User: The site on this DUF4157 domain-containing protein from Micromonosporaceae mixes arginines, glutamates and exposed loop backbone. How does a nanobody satisfy opposite charges so close together?

Target: MTTPPPPDPAPDPTAGPRGRPALRRWPLARSVLTAVNGTTLAGLAVAVLTGAKVRRGRHGILVAEGYRRKVPPATCFTVGSVIITRRSADWLLHEGRAELLAHESRHAGQYAVLGPLFWPAYWAACGYSYLMTGSYGSRNVFERHAGLERGGYADAPLRPWARKLSRNRNP

Starting nanobody: QVQLVESGGGLVRTGGSLRLSCAASGSLSSYYSMKWYRQAPGLQREWIATILSNGRTDYASSVEGRFTGSRENEETVYLYLNNLEPEDTAVYYCEVLEFGRADDYWGQGTQVTVSS

Predicted starting complex, target first:
């Protein structure tokens, strides 16, 4: 049985923050910061080198659609202000994917704050999460900040030895 | 490998209510979302609701206020259809997206028919 195609996107009124002027300036600042620190250029380079087509997204985010590589094993991932997806831009920008778009947009904010240092920090957070739970995402501070549920991660329990260590630190 | 079974569809009069369920089975990943879609005859498949792992639910504007989604556990979700209209006649599908493999899993669907 073939997987049916995603529905055509409907006009989506807005998925952004709740209307405060300072919150509306953040997407601009994020785009500027990721441009200046080079992480958006890195995202565009990934798109070009892998043949993904760059489209405009929302709130200063770019979408590189049609990513064909198997690594990373994810439907979407973010580099700077570029969200790279195996699916179409219309699929990602549809109102039915608003939670995923919000999750990945928070990663763009993490790139804006940390620049290229995001990569070693993220890998360290993956290692910590894997050591503590067996999941690369469940205790990854960057994934928790982006919203575990919005990115499709379950909240995995701590390994038994990690629970013992935590109890010893909190008598 | 995930298998999805929708149930609870049927024939109901305008203004009636139904409860649909979607049960996932098989080897489940901790990296998935559960969504409800519907497809009326001759139309494109339409997104209805997203049920997050914490039970929060987002709805399409066309059904907000009439449909309610809930999660019983990690493998089972419900969609409560209230105040049904003939325009709600469709096959209702459950989708699971497994992010680690970028695979979509769909059930075979359950028919909902609303008579006037």
């Amino acid at each position: 049985m073939t997987t049916p195609p995603p529905p055509d996107p409907a006009p989506d009124p807005t998925a952004g923050p709740r209307g405060r002027p300072a919150l509306r300036r953040w997407p601009l600042a994020r785009s500027v910061l990721t441009a200046v620190n080079g992480t958006t250029l890195a995202g565009l380079a990934v798109a070009v080198l892998t043949g993904a087509k760059v489209r405009r997204g929302r709130h200063g985010i770019l979408v590189a659609e049609g990513y064909r590589r198997k690594v990373p094993p994810a439907t979407c991932f973010t580099v700077g202000s570029v969200i790279i997806t195996r699916r179409s831009a219309d699929w990602l920008l549809h109102e039915g994917r608003a939670e995923l778009l919000a999750h990945e947009s928070r990663h763009a904010g993490q790139y804006a704050v940390l620049g290229p240092l995001f990569w070693p920090a993220y890998w360290a957070a993956c290692g910590y999460s894997y050591l503590m739970t067996g999941s690369y995402g469940s205790r990854n501070v960057f994934e928790r900040h982006a919203g575990l549920e919005r990115g499709g991660y379950a909240d995995a329990p701590l390994r038994p030895w990690a629970r013992k260590l935590s109890r010893n630190r909190n008598p | 490998q995930v298998q999805l079974v929708e149930s609870g569809g049927g024939l109901v009069r305008t203004g009636g209510s139904l409860r649909l369920s979607c049960a996932a089975s098989g080897s489940l990943s901790s990296y998935y979302s559960m969504k409800w879609y519907r497809q009326a005859p001759g139309l494109q498949r339409e997104w209805i609701a997203t049920i997050l792992s914490n039970g929060r639910t987002d709805y399409a504007s066309s059904v907000e206020g009439r449909f309610t989604g809930s999660r019983e556990n990690e493998e089972t979700v419900y969609l409560y259809l209230n105040n049904l209209e003939p325009e709600d006649t469709a096959v209702y599908y459950c989708e699971v997206l497994e992010f680690g493999r970028a695979d979509d899993y769909w059930g075979q669907g359950t028919q909902v028919t609303v008579s006037s």

Model: Burying a charge costs it water, so each needs a well-placed partner. No binder here has been made or tested; structures and binding effects alike are computed. Numbering is sequential, without an antibody scheme, and three-letter names denote target residues unless marked as the binder's.

User: Is swapping leucine 52 to lysine, leucine 97 to asparagine, phenylalanine 99 to leucine and aspartate 104 to asparagine bad news? Respectively, they touch Glu99 and Glu149, Trp91, the Thr75–Leu100 pocket, and Arg87.

Model: Yes, predicted binding suffers badly, and no reliable pose emerges. Losing hydrophobic packing and a salt bridge together may be too much. The start remains the working design.

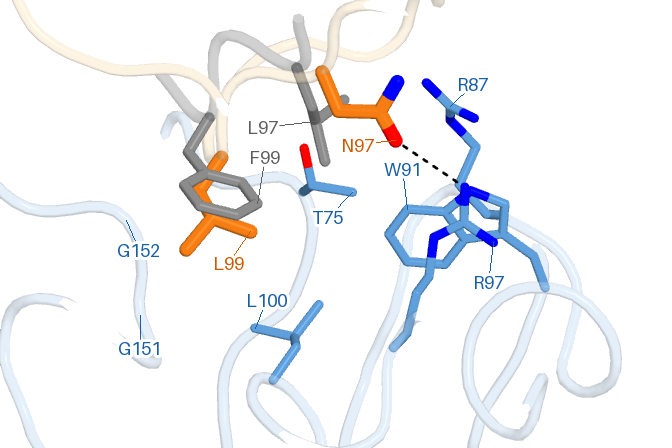
Phenylalanine 99 to leucine and leucine 97 to asparagine near Thr75 and Trp91, with old side chains gray, new ones orange and target residues blue. Only one of the repeated predictions is pictured each time, with dashes for its possible hydrogen bonds; only those that persist from model to model count as bonds in the text.

User: Imagine serine 30 to methionine, lysine 35 to asparagine, serine 53 to valine and alanine 102 to arginine. The serines meet Ala154 and graze Tyr153, the lysine pairs with Glu99, and the alanine touches Arg86.

Model: Predicted affinity is far lower, with no dependable structure. Plausibly, asparagine forfeits the salt bridge while arginine repels Arg86.

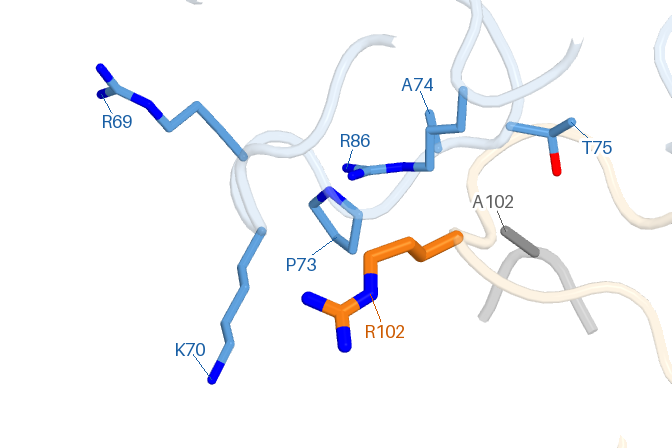
Alanine 102 to arginine near Thr75 and Arg86.

User: Would lysine 35 to arginine, serine 53 to valine, phenylalanine 99 to isoleucine and aspartate 104 to leucine be worth keeping? The old residues meet Glu99, Tyr153, Thr75 and Arg87.

Model: No, modelled binding declines. The binder shifts: arginine still pairs with Glu99, but isoleucine leaves Thr75 for His103, and leucine trades Arg87 for Trp91. Those lost anchors probably matter.

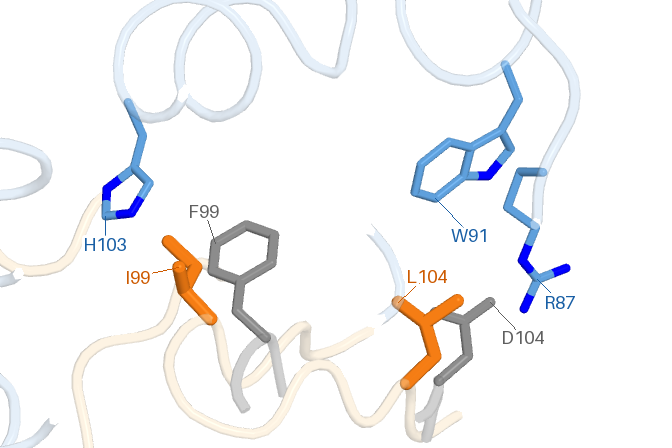
Phenylalanine 99 to isoleucine and aspartate 104 to leucine, superimposed near Arg87, Trp91 and His103.

User: Do leucine 52 to histidine and aspartate 104 to threonine hurt? The leucine lies against Glu99 and Glu149; the aspartate pairs with Arg87.

Model: Yes, severely in the prediction, which settles on no pose. Threonine cannot offset Arg87's charge, and histidine may fit poorly.

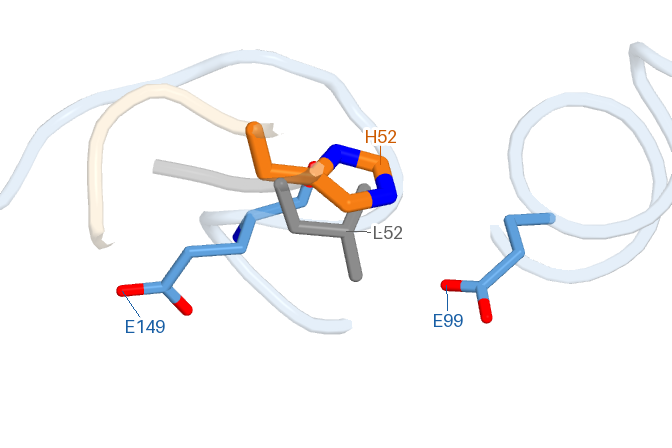
Leucine 52 to histidine beside Glu99 and Glu149.

User: Picture lysine 35 to arginine with glutamate 95 to glutamine. Both sit against Arg97, the glutamate forming a salt bridge.

Model: Expected affinity is much lower, and placement is uncertain. Neutralizing the glutamate may leave two positive charges crowded together without compensation.

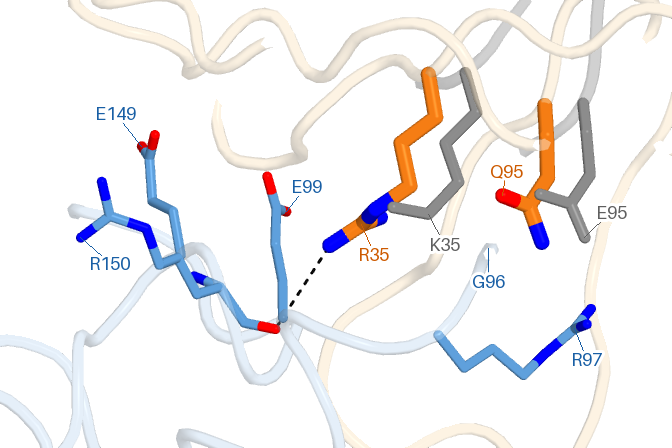
Lysine 35 to arginine and glutamate 95 to glutamine around Arg97 and Glu99.

User: Would you keep serine 53 to tryptophan with glutamate 95 to serine? The former grazes Glu149 and Tyr153; the latter pairs with Arg97.

Model: No, predicted binding falls steeply, without a trustworthy pose. Arg97 again loses its acidic partner, though tryptophan's bulk could also contribute.

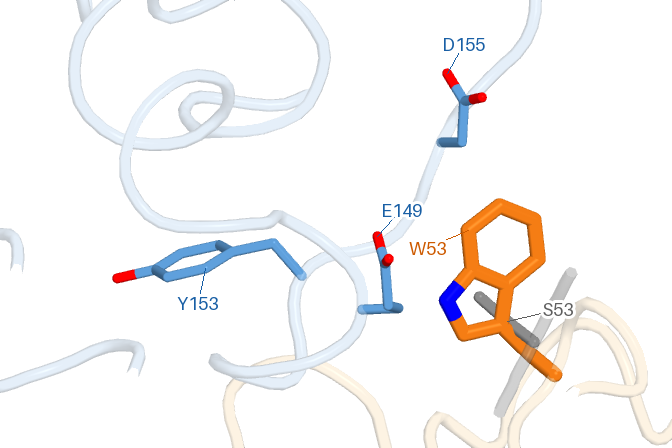
Serine 53 to tryptophan near Glu149 and Tyr153.

User: Are leucine 52 to arginine, by Glu99 and Glu149, and alanine 102 to glutamate, against Arg86, bad news?

Model: Yes, computed binding is far weaker. The charges look complementary, but these long side chains may not fit; with no credible pose, the cause stays open.

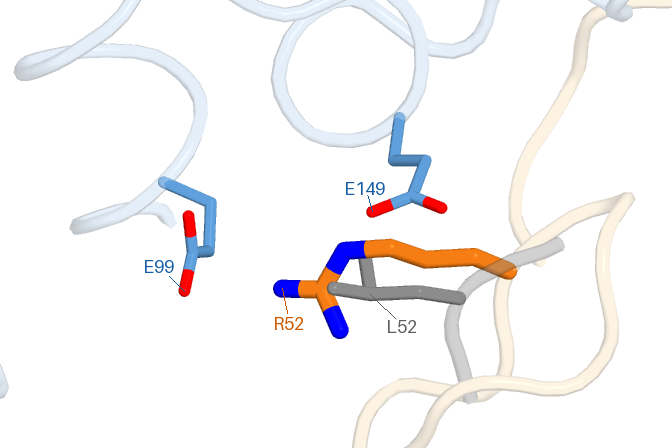
Leucine 52 to arginine beside Glu99 and Glu149.

User: How would lysine 35 to arginine with aspartate 58 to serine compare? The lysine bonds to Gly96 and Glu99; the aspartate sits near Glu99's like charge.

Model: Predicted affinity is lower. In a shifted pose, arginine keeps Gly96 but loses the Glu99 salt bridge, and serine makes no lasting contact. That loss may outweigh the relieved repulsion, although arginine held the bridge in an earlier design.

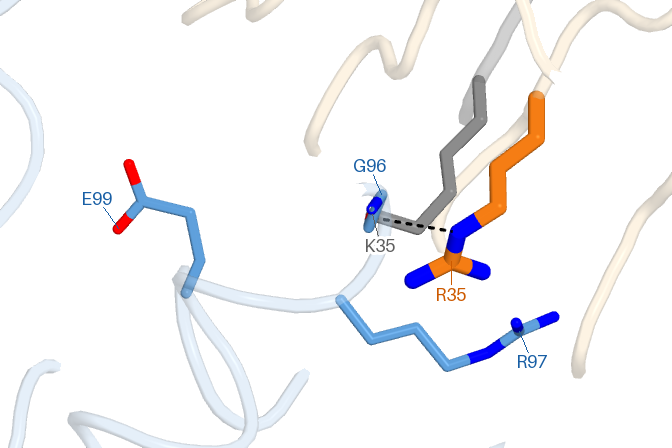
Lysine 35 to arginine among Gly96, Arg97 and Glu99.

User: Is aspartate 58 to asparagine, near Glu99, worth adopting with alanine 102 to arginine, against Arg86?

Model: No, expected binding drops sharply, and the pose is unresolved. I suspect the added positive charge beside Arg86 and Arg87.

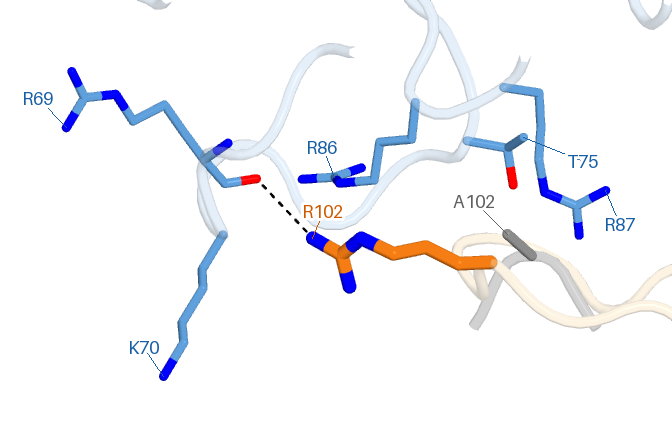
Alanine 102 to arginine near Arg86 and Arg87.

User: Is there harm in tyrosine 31 to leucine, lysine 35 to arginine, arginine 56 to proline and leucine 97 to alanine? They currently neighbor Tyr153, Glu99, Arg150 and Trp91.

Model: Yes, a large predicted loss, with no convincing complex. Alanine probably gives up Trp91 packing, and proline may distort CDR2.

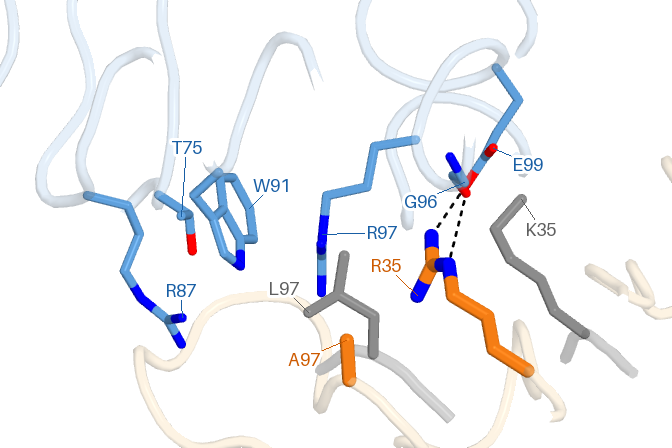
Lysine 35 to arginine and leucine 97 to alanine near Arg97, Glu99 and Trp91.

User: Imagine glycine 100 to isoleucine with alanine 102 to aspartate. The glycine brushes Pro73 and Ala74; the alanine rests on Arg86.

Model: Predicted affinity is higher, making this the working design. Isoleucine makes a backbone hydrogen bond with Ala74 and packs against Tyr153. Aspartate hydrogen-bonds to Thr75, still touches Arg86 and forms a salt bridge with Arg87. A short acid seems to suit this basic patch, though both swaps may contribute.

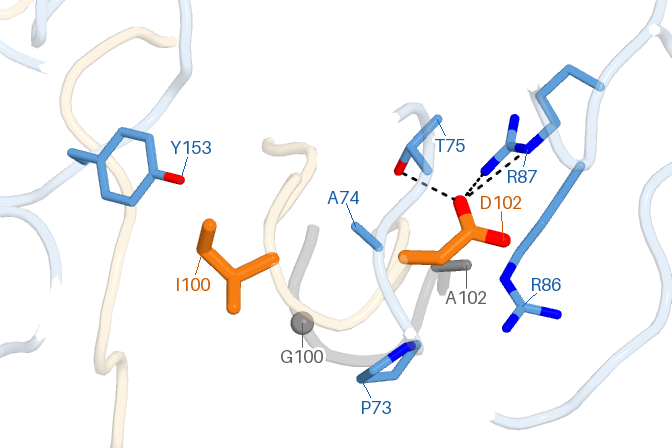
Glycine 100 to isoleucine and alanine 102 to aspartate near Ala74, Thr75, Arg87 and Tyr153.

User: Would serine 29 to isoleucine with aspartate 102 to asparagine be worth keeping? The serine has no regular partner; the aspartate holds Thr75 and Arg87.

Model: No, modelled binding declines greatly. Asparagine hydrogen-bonds to both but cannot form the salt bridge. Isoleucine stays off the target, so lost charge is the likelier cause, though an indirect effect is possible.

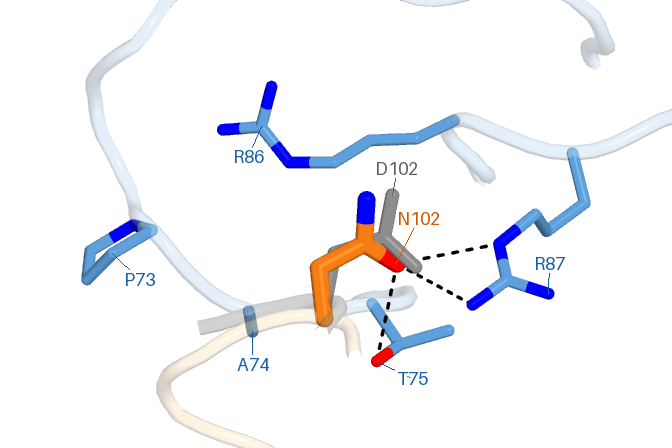
Aspartate 102 to asparagine beside Thr75, Arg86 and Arg87.

User: Do tyrosine 31 to alanine, arginine 56 to aspartate, aspartate 102 to leucine and aspartate 104 to asparagine spell trouble? The tyrosine now grazes Gly152, the arginine neighbors Arg150, and both aspartates pair with Arg87.

Model: Yes, predicted binding suffers heavily. Positions 31 and 56 hold no contacts, leucine lies against Pro73, and asparagine hardly reaches Arg87. Losing both salt bridges probably dominates.

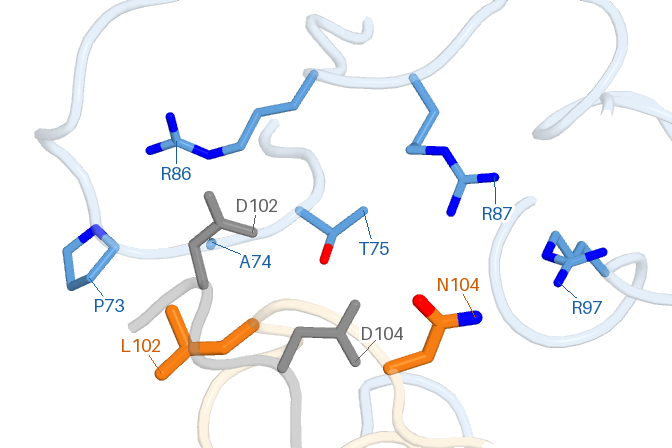
Aspartate 102 to leucine and aspartate 104 to asparagine near Pro73 and Arg87.

User: Suppose we take arginine 56 to tyrosine and phenylalanine 99 to tyrosine. The arginine sits near Arg150; the phenylalanine packs against Thr75, Cys76, Leu100 and Gly151.

Model: Expected affinity is higher, and this becomes the working design. The binder's Tyr99 keeps its backbone bonds to Thr75 and most of the packing, adding hydrogen bonds to Arg97 and Glu99. Its Tyr56 finds no stable partner but removes a like charge. Either could explain the gain.

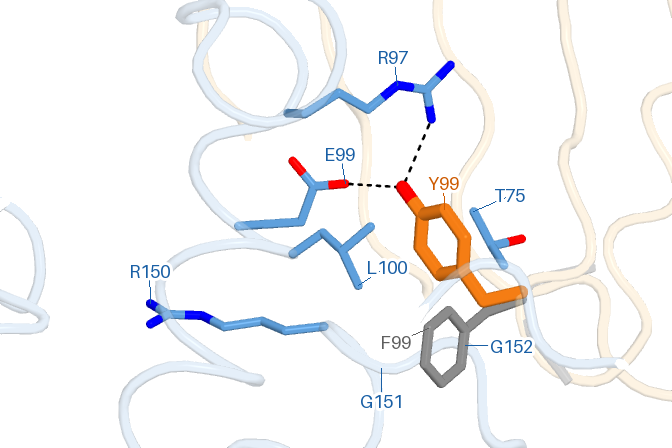
Phenylalanine 99 to tyrosine among Thr75, Arg97, Glu99 and Leu100.

User: Should we adopt asparagine 54 to serine, against Glu149, with aspartate 102 to proline, at Thr75 and Arg87?

Model: No, computed binding falls a long way. The binder moves, and serine hydrogen-bonds to Glu149, but proline offers Arg87 only a backbone bond. The missing acid, and perhaps a stiffer loop, could be responsible.

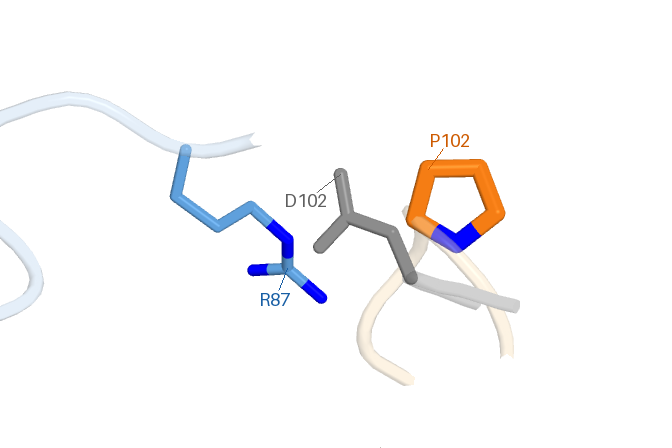
Aspartate 102 to proline, superimposed beside Arg87.

User: Are isoleucine 100 to histidine and aspartate 102 to alanine bad news? The isoleucine touches Ala74 and Tyr153; the aspartate holds Thr75 and Arg87.

Model: Yes, predicted binding weakens. Histidine exchanges the Ala74 bond for one to Gly151's backbone and packs against Gly152 and Tyr153. Alanine only skims its neighbors, again suggesting that the acid matters.

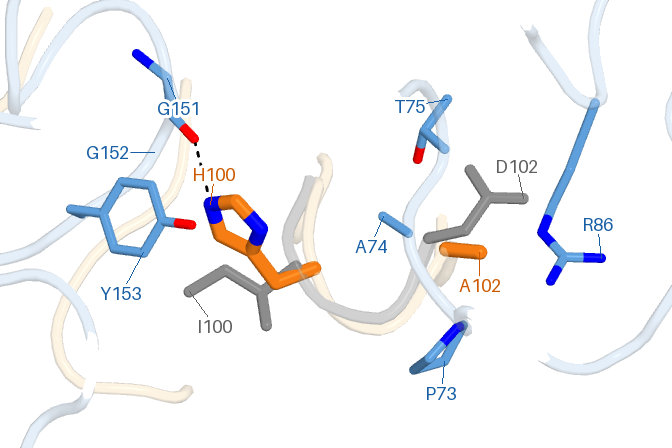
Isoleucine 100 to histidine and aspartate 102 to alanine near Thr75, Gly151 and Tyr153.

User: Imagine serine 30 to asparagine, tyrosine 31 to isoleucine, aspartate 58 to phenylalanine and tyrosine 59 to phenylalanine. The serine brushes Gly152, the aspartate brushes Glu95, and neither tyrosine holds a contact.

Model: Modelled affinity is higher, so this becomes the working design. Isoleucine packs against Gly152 and Tyr153, and the binder's Phe58 against Glu99 and Arg150. Asparagine touches only lightly, and position 59 stays clear. The added packing likely outweighs losses elsewhere, including the hydrogen bond from the binder's Tyr99 to Glu99.

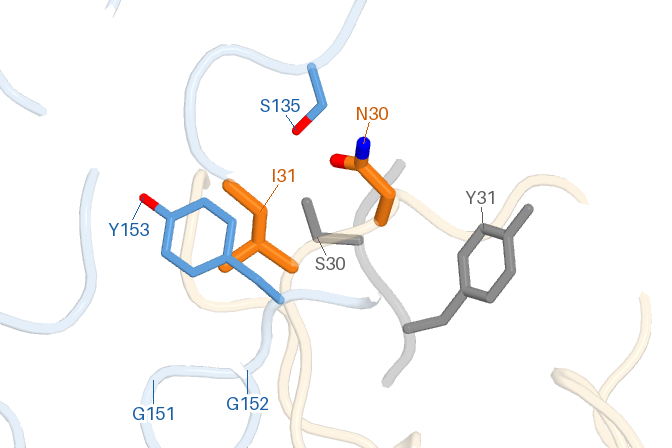
Tyrosine 31 to isoleucine and serine 30 to asparagine, superimposed near Ser135, Gly152 and Tyr153.

User: Would lysine 35 to histidine, serine 53 to tyrosine, tyrosine 99 to glutamine and aspartate 104 to tryptophan be worth keeping? They now bond to Glu99, Tyr153's backbone, Thr75 and Arg97, and Arg87, respectively.

Model: No, predicted binding collapses, leaving no reliable pose. Two salt bridges and the pocket's aromatic ring are probably too much to surrender.

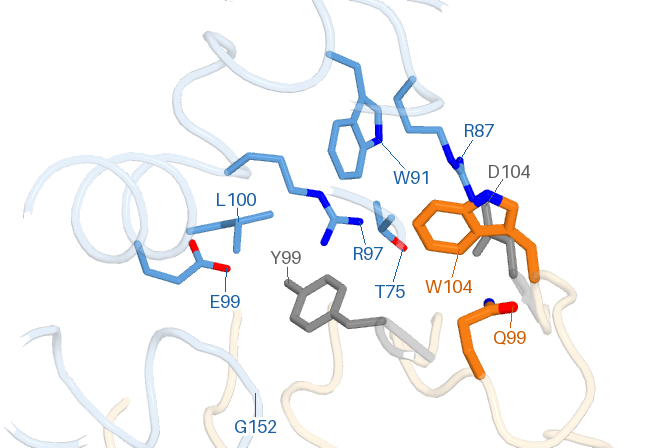
Tyrosine 99 to glutamine and aspartate 104 to tryptophan, overlaid on the working design's pose near Thr75, Arg87 and Trp91.

User: Which design comes out best?

Model: The working design, with Asn30, Ile31, Tyr56, Phe58, Phe59, Tyr99, Ile100 and Asp102 in the binder. It is predicted to bind far better than the start, through a confidently modelled interface.

Final nanobody: QVQLVESGGGLVRTGGSLRLSCAASGSLSNIYSMKWYRQAPGLQREWIATILSNGYTFFASSVEGRFTGSRENEETVYLYLNNLEPEDTAVYYCEVLEYIRDDDYWGQGTQVTVSS

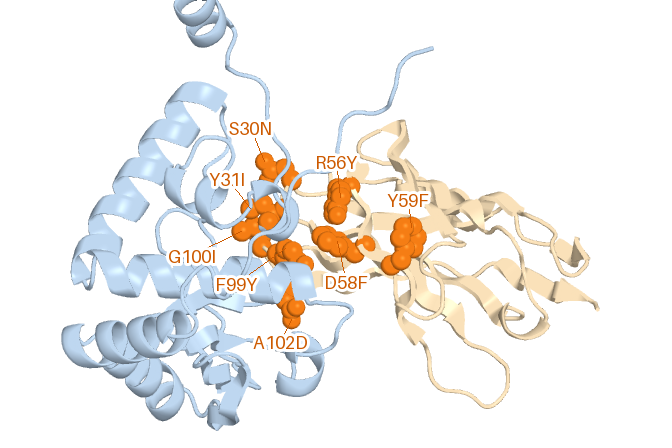
The final complex, target pale blue and binder pale orange, with changed side chains as orange spheres.

User: So what does this target want?

Model: The predictions favor matched charges: aspartates at binder positions 102 and 104 for Arg87, glutamate at 95 for Arg97, and lysine at 35 for Glu99. They favor an aromatic ring at 99 between Thr75 and Leu100, with backbone bonds from 99 and 100 to Thr75 and Ala74. Hydrophobic side chains add packing: 31 on Tyr153, 52 on Glu149, 58 on Arg150 and 97 on Trp91.

They disfavor neutralizing those acids, placing arginine at 102, replacing lysine 35, removing the ring at 99 or making 52 polar. Every swap came in company, so these single-position preferences remain inferences.